Changing a minibinder against 2-hydroxy-3-oxopropionate reductase

The binder covers a largely hydrophobic surface on a segment of 2-hydroxy-3-oxopropionate reductase from the Klebsiella/Raoultella group. One binder strand pairs with an exposed target strand, while a binder helix lies across neighbouring nonpolar side chains. All structures and effects described here come from computation, not measurement.

Target sequence: MSTLPKVAVLGLGAMGHAFASNLLKNGFTVAGWNRSPARGEDLQAHGLSLHATPQQAVADAEVIISMLADGEATLEVLAQIAPASQPQAIYCQMGTIGLPETRQAIACCGNFSQR

Starting binder, 89 residues: SSSSSRFTVELEKESSRGKMVTLAFISYAGADAAAELVAHLLKRSKKRGYRAKVSVSLIYFSKDSSFNPEKFDKLFDLIFDNYEEYLNQ

Predicted structure:
């Protein structure tokens, strides 16, 4: 099939929408989720698989990209997707949440009890 | 039981506008896969001026993986080539 990894983009605000669009243009299989259900609908015409929940968006993803606007939203969503994610999925924190919140996301991933 | 390595790569640089840009990659992978992913991330991020802090915890020593880290190279390039521009949206 494709040699490109399957990507989930969480957060389809200005940054996430632009990045998801660029991924689709470059041939990636992209799943998307946004708290506002209307965000990302225009990208469906370009192949985006838009999902109602972040858990559904990440279920088949090899790379999960977080483009959420704030640290609290990021940590909440990360906790929700952890049990739904592929075991070896790469989580990439790309949202503008600052160094303290980025470190909290890293610690959250490190506390998963599945190991 | 099955164990894996956890890797974390924290990346930062000063943007062209003087603002600190940060992003992080976190994953669990077998020891060989983790080492290869980190090497590919470091190579591509260093070319774009990122400084890196890497943490890898080896949980058990596992032989052989058919893992191909080059699968992620195009995605990493898109991230690193475009992240600063996306921040300015």
């Amino acid at each position: 099939m494709s040699t490109l990894p399957k990507v989930a983009v969480l957060g389809l605000g200005a940054m996430g929408h632009a990045f998801a669009s660029n991924l689709l243009k470059n041939g990636f299989t992209v799943a998307g989720w946004n708290r506002s259900p209307a965000r990302g609908e225009d990208l469906q015409a370009h192949g985006l698989s838009l999902h109602a929940t972040p858990q559904q968006a990440v279920a088949d993803a090899e790379v999960i990209i977080s483009m959420l606007a704030d640290g609290e939203a990021t940590l909440e969503v990360l906790a929700q997707i952890a049990p739904a994610s592929q075991p070896q999925a790469i989580y990439c924190q790309m949202g503008t949440i600052g160094l303290p919140e980025t470190r909290q996301a890293i610690a959250c991933c490190g506390n998963f009890s599945q190991r | 039981s099955s164990s894996s390595s956890r890797f974390t790569v924290e990346l930062e640089k000063e943007s062209s506008r003087g603002k600190m840009v940060t992003l992080a990659f976190i994953s669990y992978a077998g020891a060989d896969a983790a080492a290869e992913l980190v090497a590919h991330l470091l190579k591509r991020s260093k070319k774009r001026g990122y400084r890196a802090k890497v943490s890898v915890s080896l949980i058990y020593f596992s032989k052989d993986s058919s893992f191909n880290p080059e699968k992620f190279d195009k995605l990493f390039d898109l991230i690193f080539d475009n992240y600063e521009e996306y921040l300015n949206q």

Each step changes the parent, the best binder so far.

1. With S to A at position 27 and Y to L at position 83, the binder is predicted to track the parent closely. A27 gives up hydrogen bonds to the target's Q88 and A89 backbone, and L83 touches target M94 but no longer M15. New hydrogen bonds from binder T22 may compensate. The parent stays.

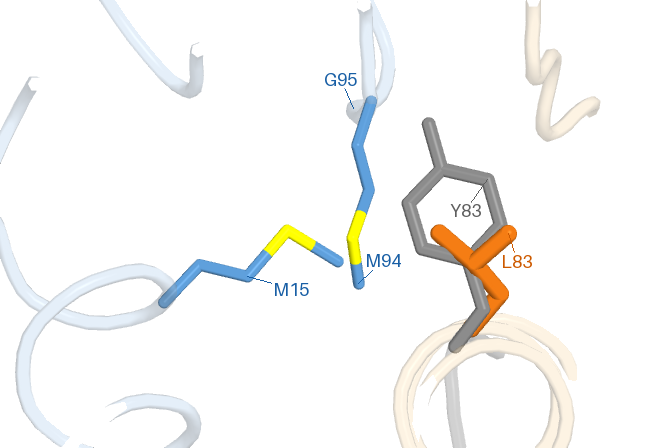
Y to L at position 83 near target M15, M94 and G95, with the old side chain gray, the new one orange and target residues blue. In every panel, a dashed line is a polar contact in that particular model; the text goes by what most predictions agree on, which may be fewer bonds.

2. Relative to the parent, F to N at position 25 with K to R at position 74 makes a far poorer predicted binder, which is dropped. No reliable pose emerges. F25 lay against target I90 and C92, so a polar replacement plausibly costs hydrophobic contact, although R74 may share the blame.

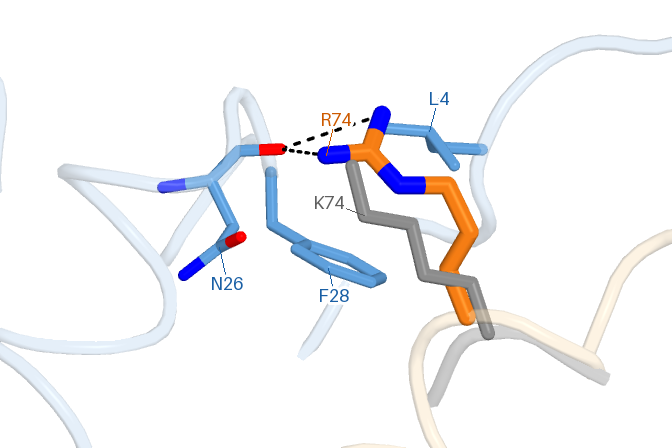
K to R at position 74, near target L4, N26 and F28.

3. With L to V at position 78 and N to I at position 82, modelled engagement of the target is about unchanged. V78 trades target F28 for L23, and I82 settles against target F19 and N22, while binder S27 loses its hydrogen bonds. Neither change is kept.

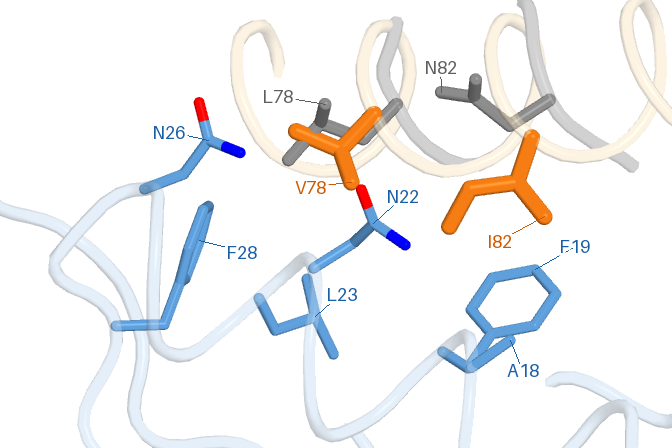
L to V at position 78 and N to I at position 82, near target F19, N22, L23 and N26.

4. Calculations indicate that T to S at position 22 favors complex formation. Losing a methyl group leaves this strand residue only grazing target L99 and G95, so the contacts do not explain the gain. S22 is carried forward.

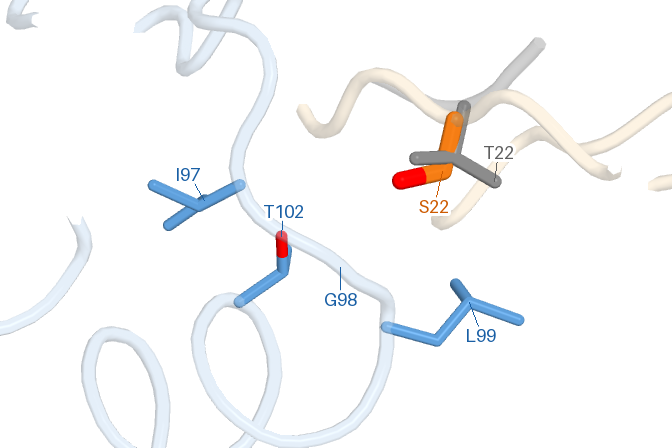
T to S at position 22, near target L99 and T102.

5. Y to K at position 28 reads as a large loss for predicted binding and is discarded. The loop tyrosine rested on target S113. Lysine instead hydrogen-bonds to target A82 and S85, while neighbouring binder S27 loses its hold on target Q88, A89 and I90. The new bonds apparently cannot make up for exchanging a ring for a flexible, charged chain.

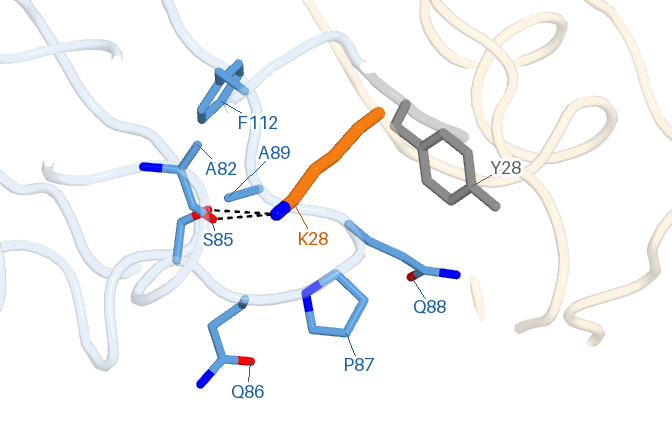
Y to K at position 28, near target A82, S85 and P87.

6. Pairing Y to K at position 28 with I to L at position 79 brings a large drop in predicted affinity, and the parent stands. The complex cannot be modelled with confidence. Lysine alone was already damaging, so little can be learned about L79.

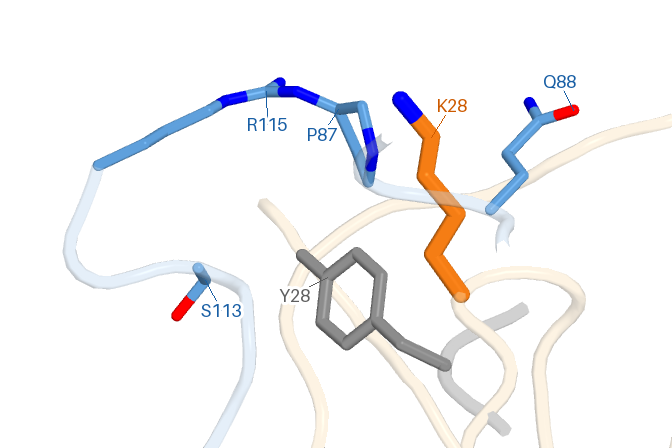
Y to K at position 28, near target P87, Q88 and S113.

7. With L to F at position 78 and I to L at position 79, the binder is expected to underperform the parent, which is retained. F78 reaches target F19, N22 and L23 but leaves F28, and L79 loses target I65 and C92. Binder K74 also lets go of target N26, so the bulky ring may disturb how the helix sits.

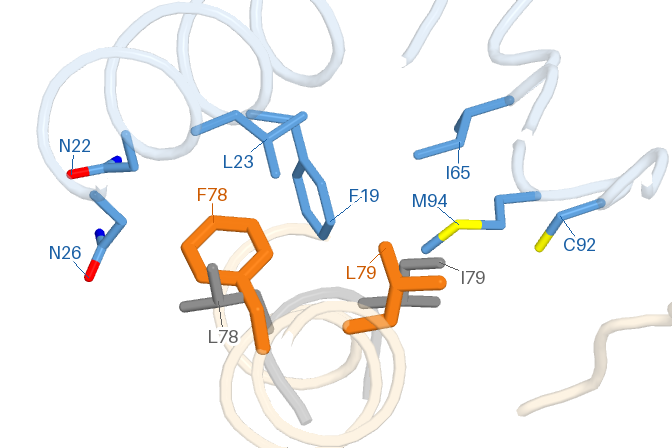
L to F at position 78 and I to L at position 79, near target F19, L23, I65 and M94.

8. Relative to the parent, E to N at position 12 with Y to F at position 28 makes a better predicted binder, and both are kept. N12 eases away from target L99, and F28 only brushes target A89, C109 and S113. Binder R6 and E10 gain packing on target S113 and R103, respectively, but neither change can be credited alone.

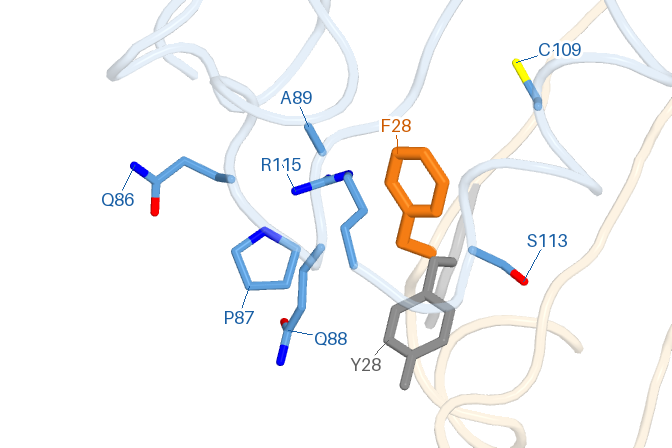
Y to F at position 28, near target A89, C109 and S113.

9. With N to D at position 12 and I to P at position 26, modelled engagement falls sharply, so the parent remains. D12 makes no lasting contact. I26 paired backbone to backbone with target Y91 and packed against Y91, I106 and C109. Proline has no amide hydrogen to donate, which probably explains the lost pairing and why the pose shifts.

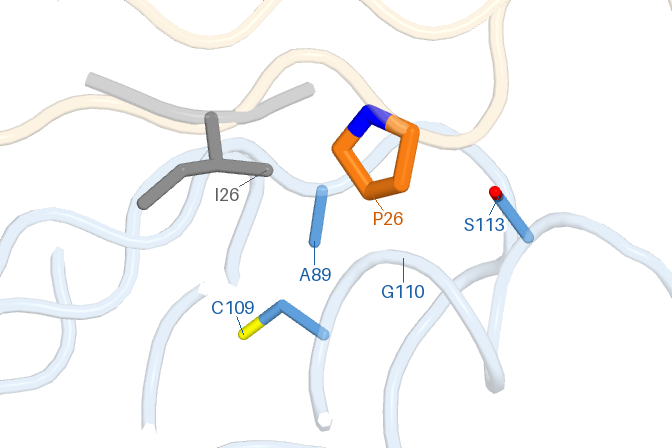
I to P at position 26, near target A89, C109 and S113, with the old binder laid onto the new pose.

10. Calculations indicate that L to N at position 37 with Y to L at position 83 strongly disfavors complex formation. Both are rejected. The two positions still touch target I90 and M94, respectively, but binder Y86 loses target M15. Since L83 was tolerated in step 1, the likelier cause is a polar amide against nonpolar I90.

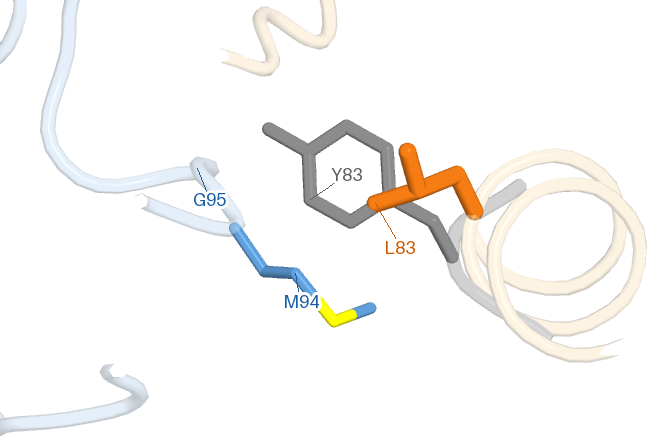
Y to L at position 83, near target M94 and G95.

11. I to L at position 79 with N to L at position 82 reads as a gain for predicted binding. L79 keeps target F19, I65 and M94 but loses C92. L82 replaces a hydrogen bond to target N22 with packing, and binder Y83 now reaches target F19. A more hydrophobic helix face may suit this patch, and the pair is carried forward.

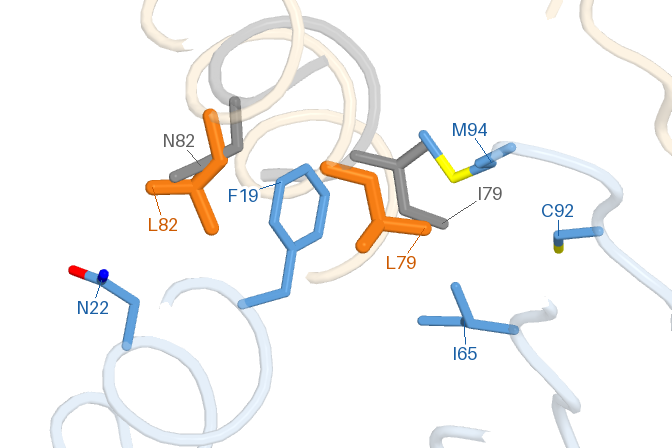
I to L at position 79 and N to L at position 82, near target F19, N22, I65 and M94.

12. E to L at position 10 with F to I at position 28 raises predicted affinity, giving a new parent. L10 trades a salt bridge with target R103 for contact with L99, keeping I106. I28 touches fewer residues than the ring did, but stays on target Y91 and gains a backbone hydrogen bond with A89. That seems to extend the strand pairing, though either change could drive the gain.

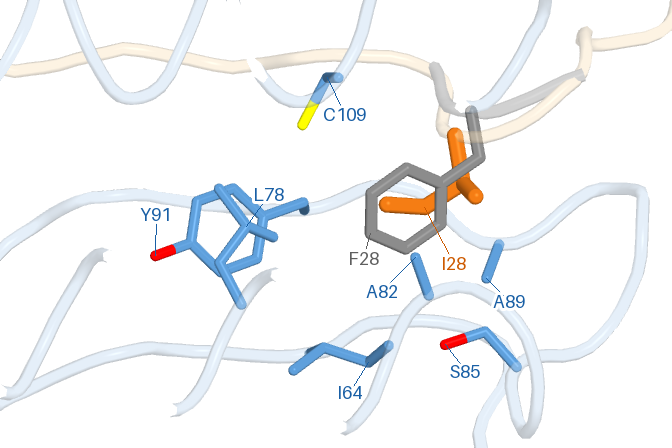
F to I at position 28, near target A89, Y91 and C109.

13. With I to V at position 26 and I to K at position 28, the binder is expected to fall short of the parent, which stays. The shorter V26 keeps its backbone bond to target Y91 but no longer packs against it. K28 abandons target A89 and Y91 for the S113 backbone, so both changes remove cover from Y91.

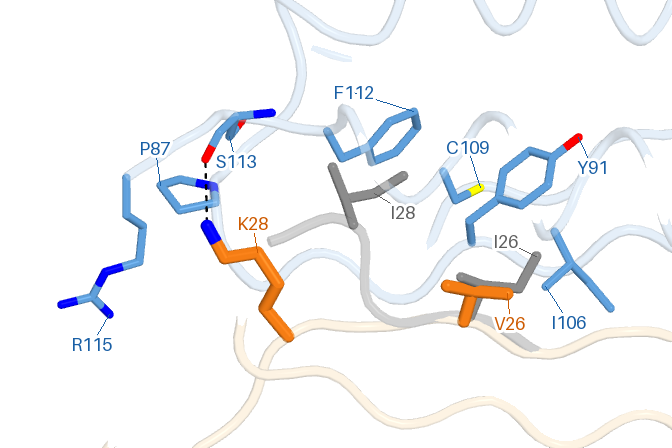
I to V at position 26 and I to K at position 28, near target Y91, I106, C109 and S113.

14. Relative to the parent, I to K at position 28 with L to I at position 78 makes a much poorer predicted binder, which is set aside. I78 adds contacts with target F19 and F28. K28, however, moves to target P87 and F112 and loses the A89 bond, probably the costlier event.

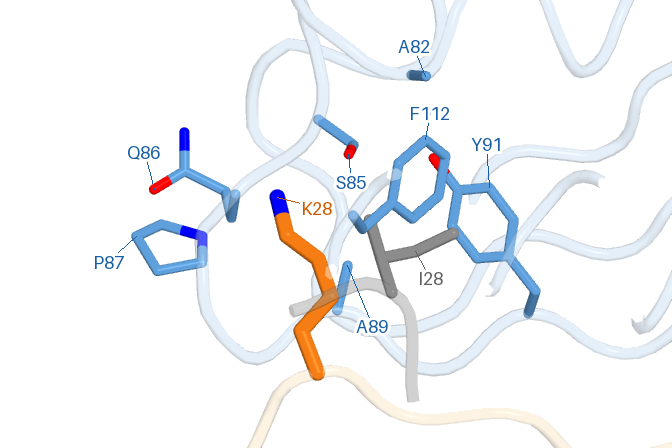
I to K at position 28, near target P87, A89, Y91 and F112.

15. With L to M at position 23, modelled engagement holds about steady. Both side chains rest on target M94, suggesting that either nonpolar shape serves. The parent keeps L23.

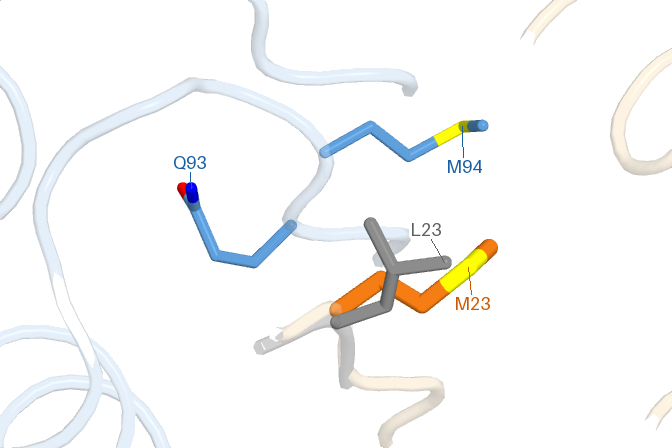
L to M at position 23, near target Q93 and M94.

16. Calculations indicate that N to E at position 12 with I to K at position 28 strongly disfavors complex formation, and neither is adopted. E12 regains packing on target L99, while K28 leaves target A89 and Y91 for P87 and S113. Every variant with K28 has fared worse, making lysine the main suspect.

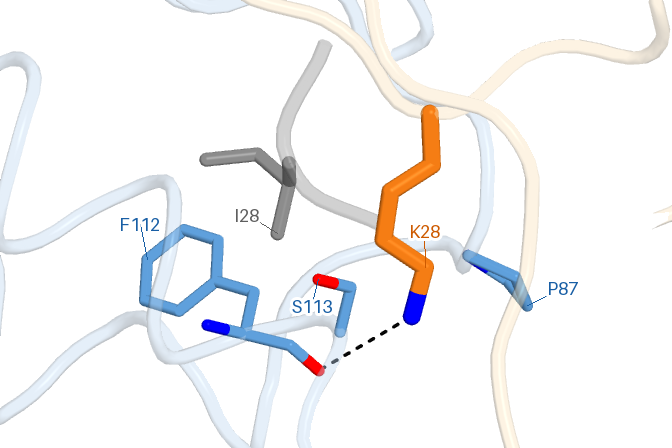
I to K at position 28, near target P87, F112 and S113, with the old binder laid onto the new pose.

The best design comes from step 12 and carries L10, N12, S22, I28, L79 and L82. Its interface is modelled confidently, and it is predicted to bind far better than the start.

Final binder: SSSSSRFTVLLNKESSRGKMVSLAFISIAGADAAAELVAHLLKRSKKRGYRAKVSVSLIYFSKDSSFNPEKFDKLFDLLFDLYEEYLNQ

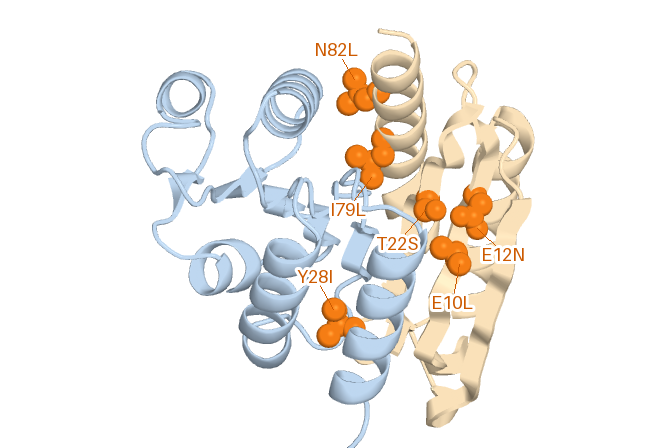
The final complex, with the target pale blue, the binder pale orange and side chains that differ from the start as orange spheres.

The predictions favor a binder whose positions 24, 26 and 28 pair backbone to backbone with target Q93, Y91 and A89. They favor nonpolar side chains along this strand: F25 on target C92, and I26 and I28 on target Y91. Nearby, binder L10 covers target L99 and I106, and serine is preferred to threonine at position 22.

On the helix, they favor leucines at 75, 78, 79 and 82, flanked by aromatic F72 and Y83, over the target's patch of P5, F19, L23, V63, I65 and M94. Binder K71 adds a salt bridge to target E62 at the edge.

The clearest thing to avoid is lysine at 28. Proline at 26, asparagine at 25 or 37 and phenylalanine at 78 also look unfavorable, although each was tried only alongside another change.